The site considered here on PurS, a subunit of phosphoribosylformylglycinamidine synthase from an unclassified member of Candidatus Margulisiibacteriota, posed a mixed chemical problem. A strand and a neighbouring helix presented hydrophobic side chains among acidic ones, so a binder had to cover nonpolar surface while accommodating charges and backbone polar groups. All structures and outcomes below were computed, with the interface evaluated in models rather than by experiment.

Target sequence: MIFHVKVYVSIKESVLDPQGKTVNEALHHLGYPTVSKTRIGKYITFDIDSNSQLAAEAQIKEVCEKVLTNPIIETFTYDLSADA

Starting nanobody: QVQLVESGGGLVQAGDSLRLSCAASGRVDEYASTGWFRQALGKEREFVAVIGGAAATTYYTDSVKGRFTISRDNAKNTVYLQMNSLKPEDTAVYYCARSKTYFYGGDASESRYDYWGQGTQVTVSS

Here is the predicted structure of the unmutated complex.
Amino acid sequence: MIFHVKVYVSIKESVLDPQGKTVNEALHHLGYPTVSKTRIGKYITFDIDSNSQLAAEAQIKEVCEKVLTNPIIETFTYDLSADA
Amino acid sequence: QVQLVESGGGLVQAGDSLRLSCAASGRVDEYASTGWFRQALGKEREFVAVIGGAAATTYYTDSVKGRFTISRDNAKNTVYLQMNSLKPEDTAVYYCARSKTYFYGGDASESRYDYWGQGTQVTVSS
């Protein structure tokens, strides 16, 4: 059974985001001084073939925790759907 | 269409317990995420708890951790919020909300939810 996965990764709110800070400064220099709190994350999509939604959920969580994110500084959420 | 009906609200004293129910009707994905939100008078609606997925994964806002428990009965298409050790600060209209499919994470954003109930009042007197 194929599950479609959309993973949203962000830097934890309490952690400095150097890429976000750099982009925000660039926006100020380019004429957008009212933009603040720019944060940069990752949007990762994939399909997973699994016997059940329970098994897919376990595998997706493991991949997100061990491979797709650094859980010390990042958090993730994901959306899961199956073909009809 | 999915319709959600909350029940179980009422007036109680501090330290009491209540159990809220959110009954879903219509074509529901049994693993879709179901959340509770609350809105106190004069405040913005805030996230309380969510349950979803085949694993029944749960998340809670910090102020209710250890006091509130979200659970579900898929046979009845009903999600419950057991509220123990109630405080006057818990006074609010409680809304249940449900997504079309499962999402993982304690996302407090109201935009993730596709269907909303009309709310049930919970009042906790000191």
């Amino acid at each position: 059974m194929i599950f479609h996965v959309k993973v949203y990764v962000s830097i934890k709110e309490s952690v400095l985001d150097p890429q976000g800070k750099t982009v925000n400064e660039a926006l100020h220099h380019l004429g957008y001084p009212t933009v603040s709190k720019t944060r940069i994350g990752k949007y990762i999509t994939f399909d997973i073939d699994s016997n059940s939604q329970l098994a897919a959920e376990a595998q997706i969580k493991e991949v997100c925790e061990k491979v797709l994110t650094n859980p010390i500084i990042e958090t993730f959420t994901y959306d899961l759907s199956a073909d009809a | 269409q999915v319709q959600l009906v909350e029940s179980g609200g009422g007036l109680v004293q501090a330290g009491d317990s209540l159990r809220l129910s959110c009954a879903a009707s219509g074509r529901v994905d049994e693993y879709a995420s179901t959340g509770w939100f609350r809105q106190a008078l004069g405040k913005e609606r805030e996230f309380v708890a969510v349950i979803g997925g085949a694993a029944a994964t749960t998340y809670y806002t910090d102020s209710v951790k250890g006091r509130f428990t979200i659970s579900r009965d898929n046979a009845k298409n009903t999600v419950y919020l057991q509220m123990n050790s109630l405080k006057p600060e818990d006074t609010a209209v409680y809304y249940c909300a449900r997504s079309k499919t499962y999402f993982y994470g304690g996302d407090a954003s109201e935009s993730r939810y596709d269907y909303w109930g009309q709310g049930t009042q919970v009042t906790v007197s000191s």

Numbering is sequential along each chain, not by an antibody scheme. In the starting model, the nanobody's CDR3 loop lay along the target strand around Tyr78 and Leu80, while CDR1 and CDR2 met the helix carrying Gln53, Leu54 and Glu57. Each mutant was made from, and compared with, the current lead, initially this starting design. Substitutions were always in the binder.

## Positions 54, 101 and 112

The first mutant had phenylalanine in place of Ala54, valine in place of Thr101 and methionine in place of Arg112. Ala54 had rested on target Gln53 and Leu54, Thr101 had grazed target Leu80, and Arg112 had formed a salt bridge with target Asp79. These substitutions were a large predicted setback for binding, and no reliable pose emerged. Crowding at the helix or loss of the salt bridge could have been responsible.

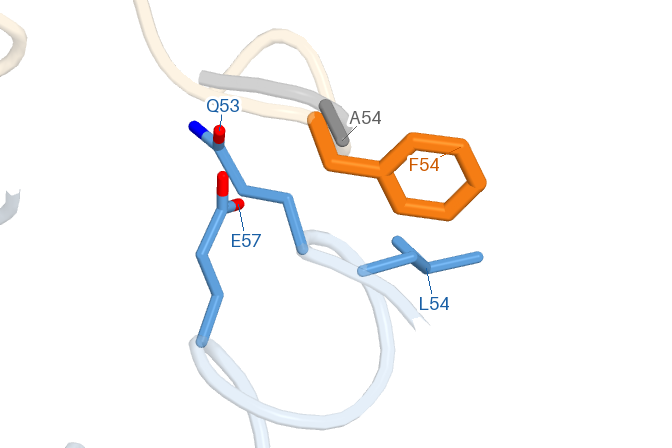
Phenylalanine in place of Ala54, overlaid on the lead's pose near target Gln53, Leu54 and Glu57, with the old side chain gray, the new orange and the target blue. These views use one predicted model apiece and draw its polar contacts as dashes; only those that persist from model to model count as bonds in the text.

## Positions 101, 106 and 107

Isoleucine in place of Thr101 was combined with arginine in place of Gly106 and tyrosine in place of Asp107, two CDR3 positions without persistent contacts. Predicted binding improved, and this mutant became the current lead. Ile101 packed against target Asp79 and Arg106 against target Thr77; Tyr107 made no lasting contact, and binder Tyr104 left target Lys61. Greater strand coverage and a more positive loop near Asp79 may both have helped.

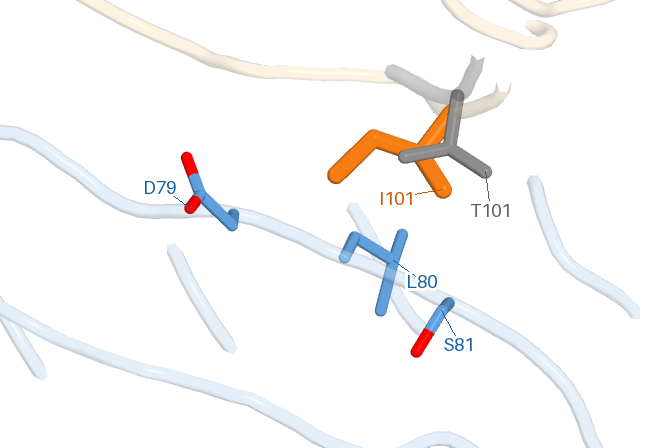
Isoleucine in place of Thr101, with target Asp79, Leu80 and Ser81.

## Positions 28, 29 and 109

Isoleucine in place of Val28, glycine in place of Asp29 and proline in place of Ser109 altered residues with no regular target contact. They left the predicted hold about as it was, and were not kept. The new residues also stayed off the target. Binder Arg106 gained interactions with target Tyr8, Thr77 and Asp79, while binder Ala54 lost target Gln53, with no net benefit.

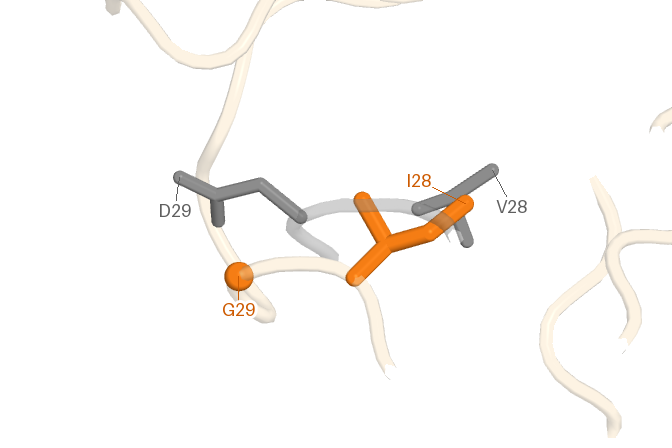
Isoleucine in place of Val28 and glycine in place of Asp29, with no target residue close enough to draw.

## Positions 56 and 103

The binder received glycine in place of Ala56, which had no stable contact, and leucine in place of Phe103, which had packed on target Asp79. Enhanced binding was predicted, making this the current lead. Gly56 stayed clear, Leu103 only brushed target Tyr78 and Asp79, and binder Arg106 now reached target Tyr8. The smaller leucine may have let CDR3 settle, although its effect was not isolated.

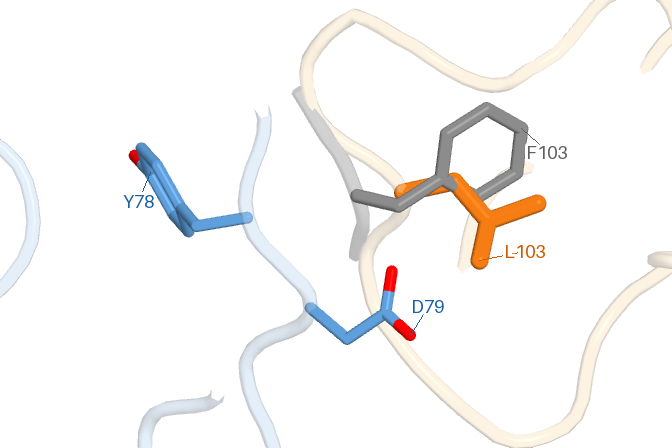
Leucine in place of Phe103, with target Tyr78 and Asp79.

## Positions 55, 101 and 103

This mutant carried glycine in place of Ala55 and tyrosine in place of both Ile101 and Leu103. Ala55 had hydrogen-bonded through its backbone to target Glu57, Ile101 had covered target Asp79 and Ser81, and Leu103 had skimmed the strand. The predicted setback was large, with no dependable pose. The added rings may have crowded the strand, or glycine may have loosened CDR2.

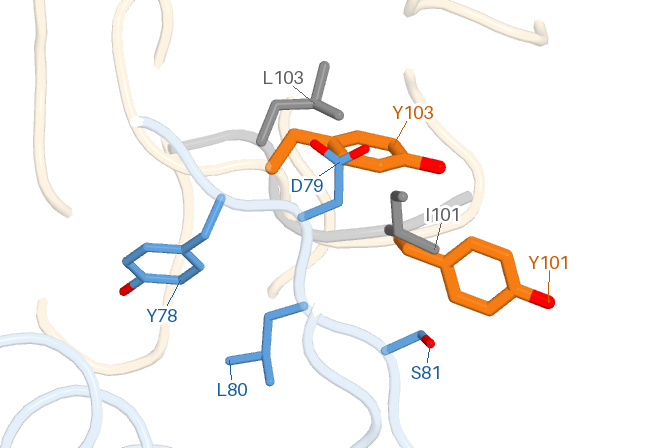
Tyrosines in place of Ile101 and Leu103, overlaid on the lead's pose near target Tyr78, Asp79, Leu80 and Ser81.

## Positions 31, 104 and 112

Aspartate in place of Tyr31, which lay on target Gln53, accompanied histidine in place of Tyr104 and tryptophan in place of Arg112. Tyr104 had packed on target Phe76 and Tyr78, and Arg112 had paired with target Asp79. Predicted binding deteriorated sharply, and the pose became uncertain. The mutant had probably lost both aromatic packing and charge complementarity with this acidic site.

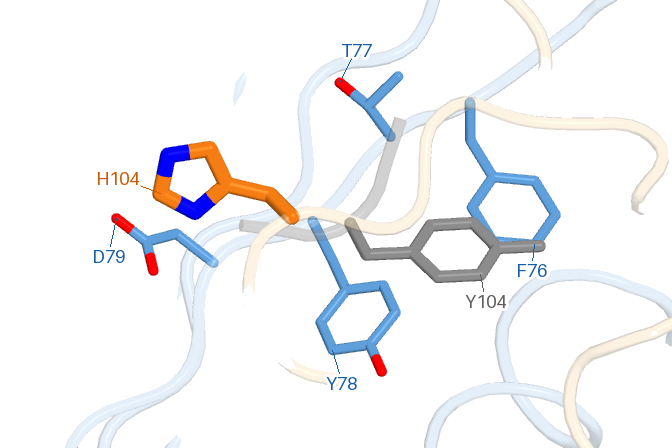
Histidine in place of Tyr104, with target Phe76, Thr77, Tyr78 and Asp79.

## Positions 102 and 105

Asparagine in place of Tyr102 came with aspartate in place of Gly105, which had grazed target Thr77. Tyr102 had spanned target Glu57, Tyr78 and Leu80, its backbone hydrogen-bonded to that of Leu80. The predicted hold was far looser, and no pose could be trusted. Asparagine was probably too small and polar to bridge helix and strand, while aspartate added an unwelcome charge.

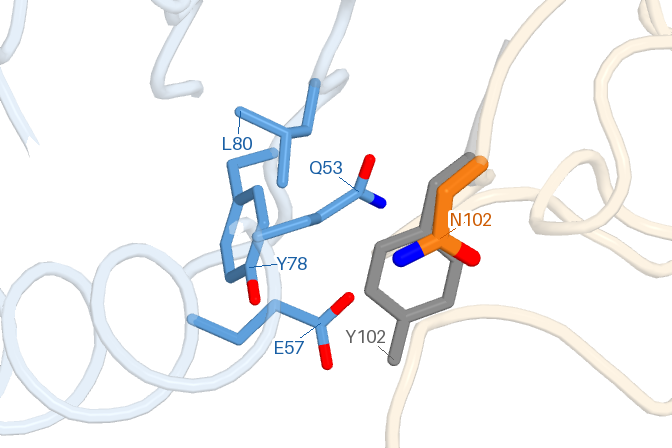
Asparagine in place of Tyr102, overlaid on the lead's pose near target Gln53, Glu57, Tyr78 and Leu80.

## Positions 55 and 101

Proline in place of Ala55, the partner of target Glu57, was paired with leucine in place of Ile101, which covered target Asp79 and Ser81. Impaired binding was predicted. Pro55 merely brushed target Leu54, and Leu101 kept Asp79 but not Ser81. Binder Ala54 also lost its hydrogen bond to Glu57, although binder Tyr102 gained one, and binder Tyr31 moved from target Gln53 to Ser81 and Ala82. Proline lacks an amide hydrogen, which plausibly disrupted the backbone contacts between CDR2 and the carboxylate.

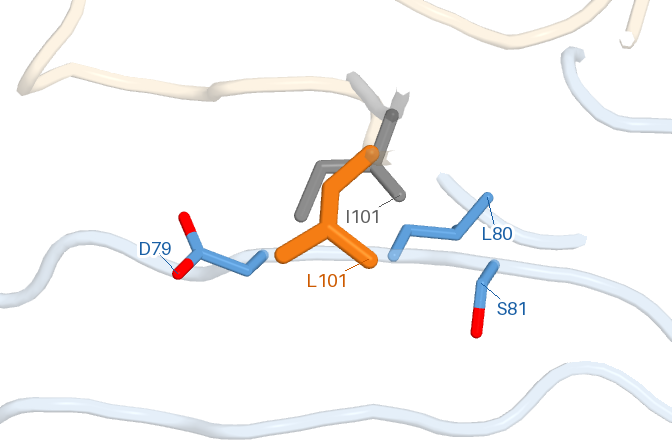
Leucine in place of Ile101, with target Asp79, Leu80 and Ser81.

## Positions 103 and 104

Phenylalanine returned in place of Leu103, a marginal contact, with glutamine in place of Tyr104, which lay on target Phe76 and Tyr78. This was a severe predicted setback, leaving no credible pose. Earlier leads had docked with Phe103, so loss of the ring at 104 was the likelier cause.

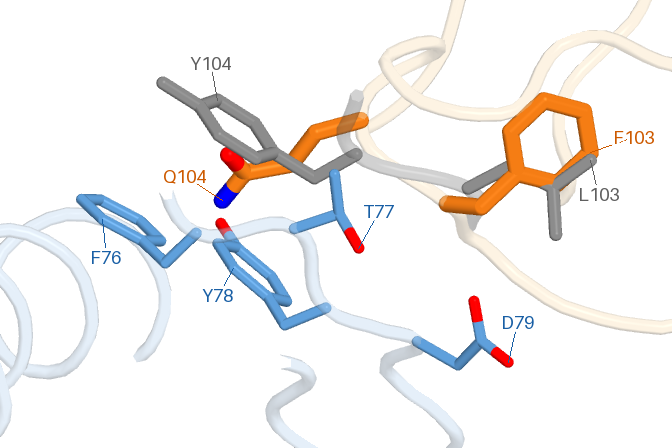
Glutamine in place of Tyr104 and phenylalanine in place of Leu103, overlaid on the lead's pose near target Phe76, Thr77, Tyr78 and Asp79.

## Positions 54 and 106

Serine in place of Ala54, at the target helix, was combined with glycine in place of Arg106. In the current lead, Arg106 packed on target Tyr8 and Thr77 and formed a salt bridge with Asp79. Predicted binding fell steeply, without a well-defined pose. Glycine could supply none of those side-chain interactions, and serine may have been too polar beside target Leu54.

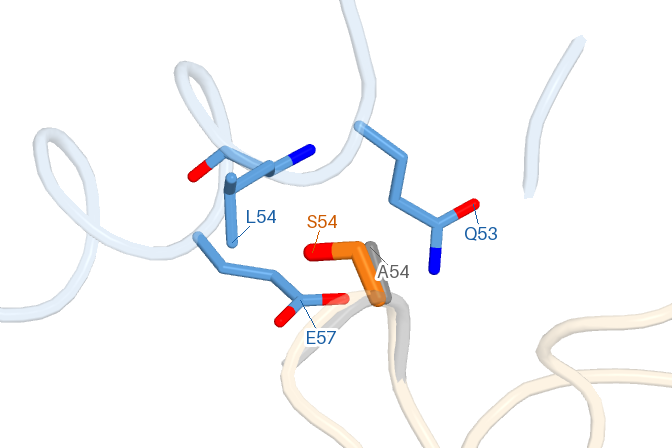
Serine in place of Ala54, overlaid on the lead's pose near target Gln53, Leu54 and Glu57.

## Positions 31 and 104

Leucine in place of Tyr31, on target Gln53, accompanied phenylalanine in place of Tyr104, on target Phe76 and Tyr78. The predicted hold was essentially unchanged, and the current lead was retained. Leu31 still met Gln53. Phe104 preserved the packing and the backbone hydrogen bond to Tyr78, and also touched target Thr77, suggesting that the hydroxyl was dispensable.

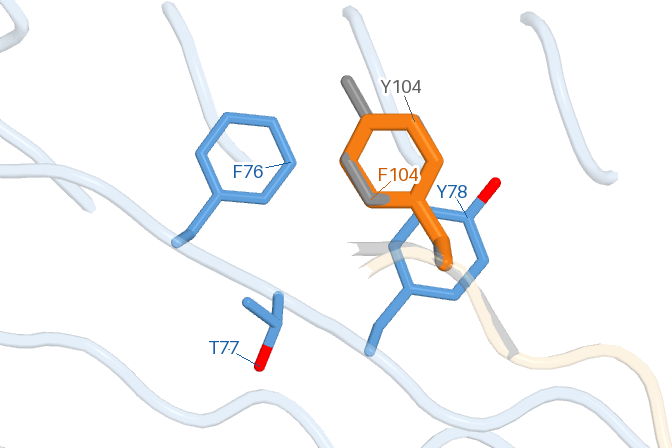
Phenylalanine in place of Tyr104, with target Phe76, Thr77 and Tyr78.

## Positions 54, 101 and 106

Leucine in place of Ala54 altered the helix contact, while histidine in place of Ile101 and lysine in place of Arg106 altered residues touching target Asp79. A large impairment was predicted, and docking was unreliable. Lysine preserved the charge but not the flat guanidinium group, and either other substitution could also have spoiled the fit.

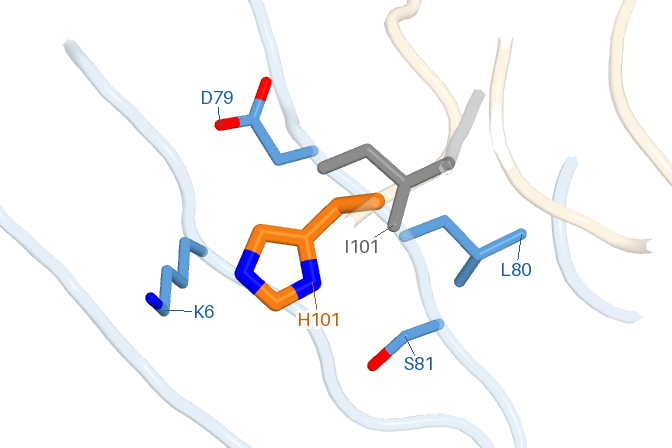
Histidine in place of Ile101, with target Lys6, Asp79, Leu80 and Ser81.

## Positions 53, 102 and 106

Histidine in place of Gly53, which skimmed target Gln53 and Glu57, joined phenylalanine in place of Tyr102 and histidine in place of Arg106, both close strand contacts. The predicted setback was large, with no convincing pose. Bulk against the helix or a weakened pairing with target Asp79 could have explained it, so phenylalanine itself could not be judged.

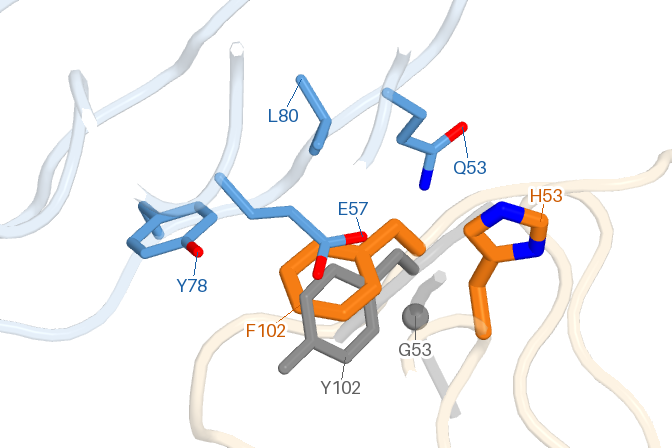
Phenylalanine in place of Tyr102 and histidine in place of Gly53, overlaid on the lead's pose near target Gln53, Glu57, Tyr78 and Leu80.

## Positions 101, 102 and 106

Valine in place of Ile101, arginine in place of Tyr102 and histidine in place of Arg106 changed residues lining the target strand around Asp79 and Leu80. Predicted binding deteriorated greatly, and the pose was unresolved. Any attraction between Arg102 and target Glu57 apparently failed to offset the other changes.

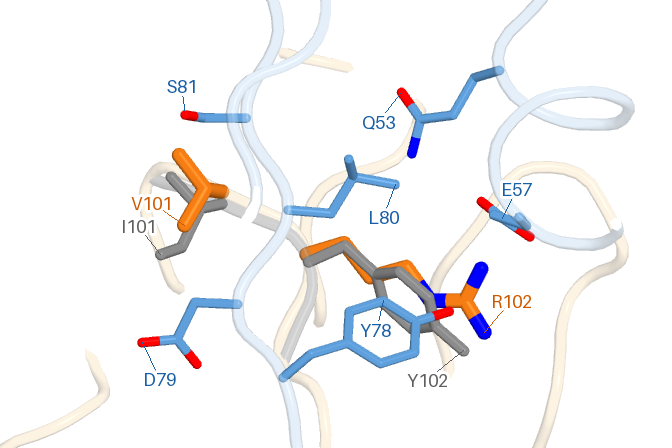
Arginine in place of Tyr102 and valine in place of Ile101, overlaid on the lead's pose near target Gln53, Glu57 and Tyr78 through Ser81.

## Positions 53 and 104

Asparagine in place of Gly53, at the edge of the target helix, came with leucine in place of Tyr104, on target Phe76 and Tyr78. The predicted hold became much looser, with no secure pose. Hydrophobicity without a flat ring may have been insufficient at 104, or position 53 may have lacked room for a side chain.

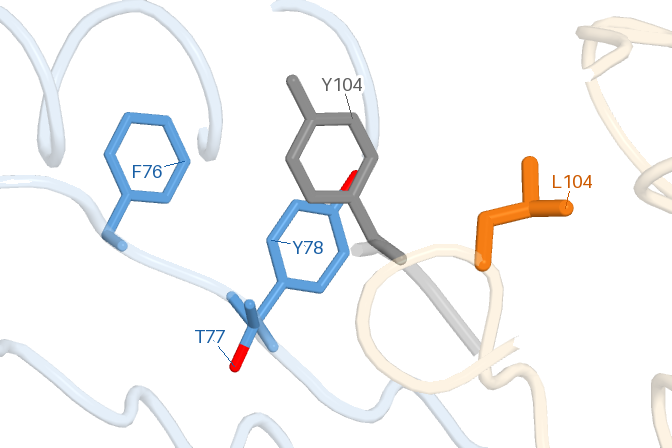
Leucine in place of Tyr104, overlaid on the lead's pose near target Phe76, Thr77 and Tyr78.

## Positions 54, 102 and 105

The binder received glutamate in place of Ala54 and asparagine in place of Tyr102, both contacts of target Glu57, plus tyrosine in place of Gly105, beside target Thr77. Severe impairment was predicted, and no trustworthy pose was found. Repulsion from Glu57 may have compounded the loss of the ring at 102.

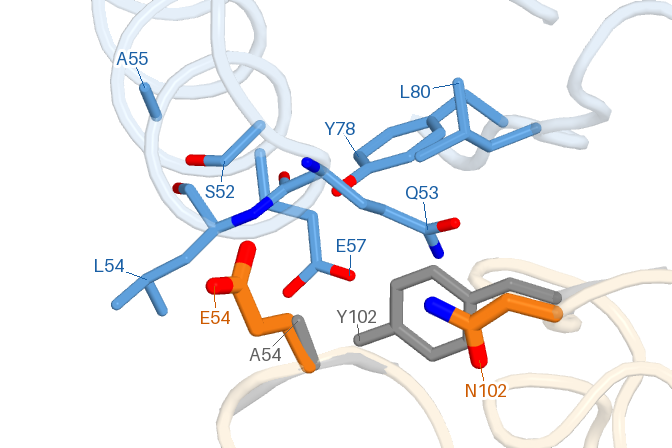
Asparagine in place of Tyr102 and glutamate in place of Ala54, overlaid on the lead's pose near target Ser52 through Ala55, Glu57, Tyr78 and Leu80.

## Positions 33, 106 and 107

Asparagine in place of Ser33 and serine in place of Tyr107, both without persistent contacts, accompanied glycine in place of Arg106, the partner of target Tyr8, Thr77 and Asp79. This was a large predicted setback, although a pose survived. Gly106 only grazed Thr77, Asn33 and Ser107 stayed off the target, and binder Tyr104 regained target Lys61. The lost arginine interactions were the most direct explanation, though effects on loop shape remained possible.

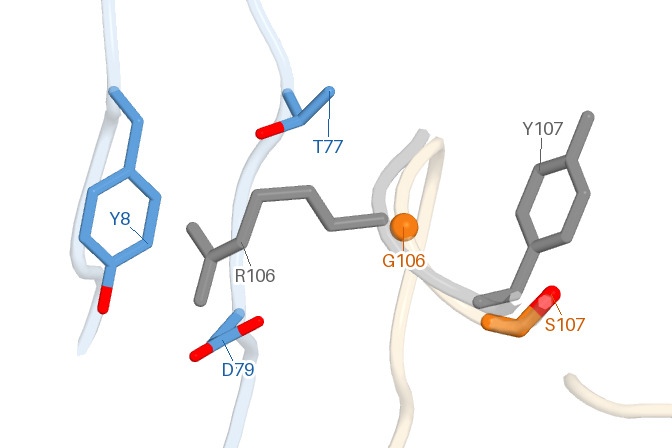
Glycine in place of Arg106 and serine in place of Tyr107, with target Tyr8, Thr77 and Asp79.

## Positions 102 and 105

Histidine in place of Tyr102, which bridged target Glu57 and Leu80, was paired with aspartate in place of Gly105, near target Thr77. Predicted binding declined sharply, without a reliable pose. The smaller, more polar ring may have packed poorly, but Asp105, shared with an earlier mutant that lost its pose, was equally suspect.

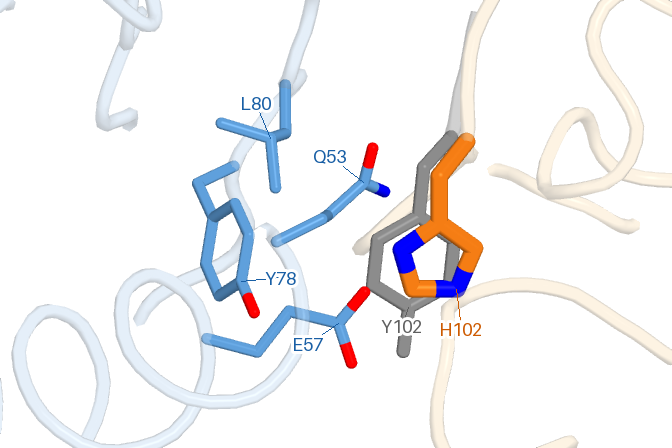
Histidine in place of Tyr102, overlaid on the lead's pose near target Gln53, Glu57, Tyr78 and Leu80.

## Positions 102 and 104

Lysine in place of Tyr102 and phenylalanine in place of Tyr104 changed both rings packed on target Tyr78. The predicted hold was far looser, and the pose was indeterminate. Because Phe104 had been tolerated alongside Leu31, lysine was the probable cause, its flexible, charged chain being a poor replacement for the ring.

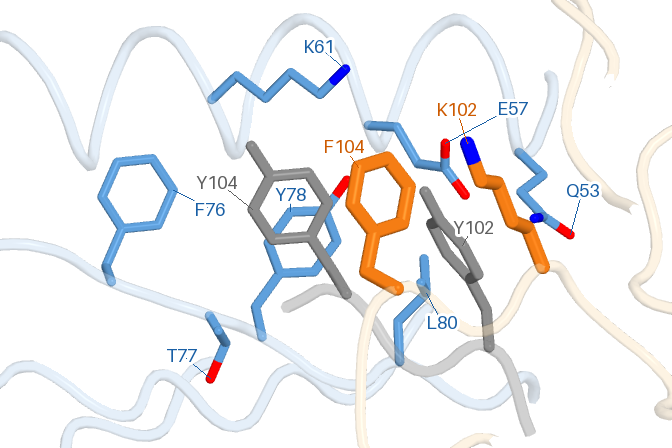
Lysine in place of Tyr102 and phenylalanine in place of Tyr104, with target Gln53, Glu57, Lys61, Phe76, Thr77, Tyr78 and Leu80.

## What the predictions favored

The best design was the fourth mutant, which had accumulated Gly56, Ile101, Leu103, Arg106 and Tyr107. Its predicted binding was far better than that of the start, and its interface was modelled with confidence.

Final sequence: QVQLVESGGGLVQAGDSLRLSCAASGRVDEYASTGWFRQALGKEREFVAVIGGAAGTTYYTDSVKGRFTISRDNAKNTVYLQMNSLKPEDTAVYYCARSKIYLYGRYASESRYDYWGQGTQVTVSS

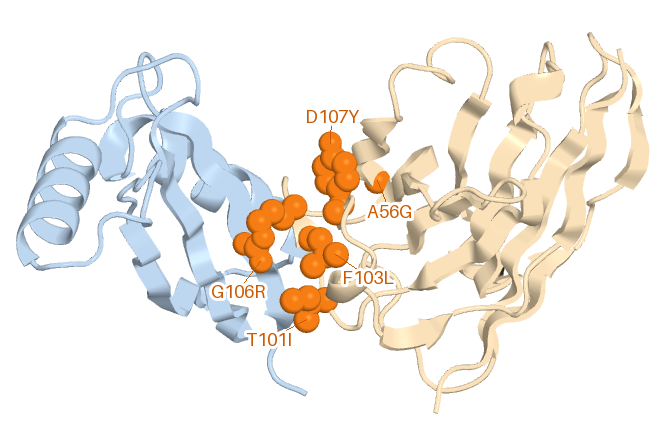
The final complex, with the target pale blue, the binder pale orange and side chains differing from the start as orange spheres.

The predictions favored a CDR3 paired with the target strand, through backbone hydrogen bonds from binder positions 102 and 104 to target Leu80 and Tyr78. Tyrosine was preferred at 102, between helix and strand, and tyrosine or phenylalanine at 104, over target Phe76 and Tyr78. Isoleucine at 101 covered target Asp79 and Ser81, while arginines at 106 and 112 paired with Asp79, the former also lying on target Tyr8 and Thr77. At the helix, the models favored small residues at binder positions 53 to 55, with the backbone of 54 and 55 available to target Glu57; position 31 accepted tyrosine or leucine against target Gln53.

Since substitutions were always combined, individual preferences remained inferences. On that basis, the predictions argued against bulk or proline in this stretch of CDR2, added acidic residues at the interface, nonaromatic or strongly polar replacements at 102 and 104, and removal of either arginine.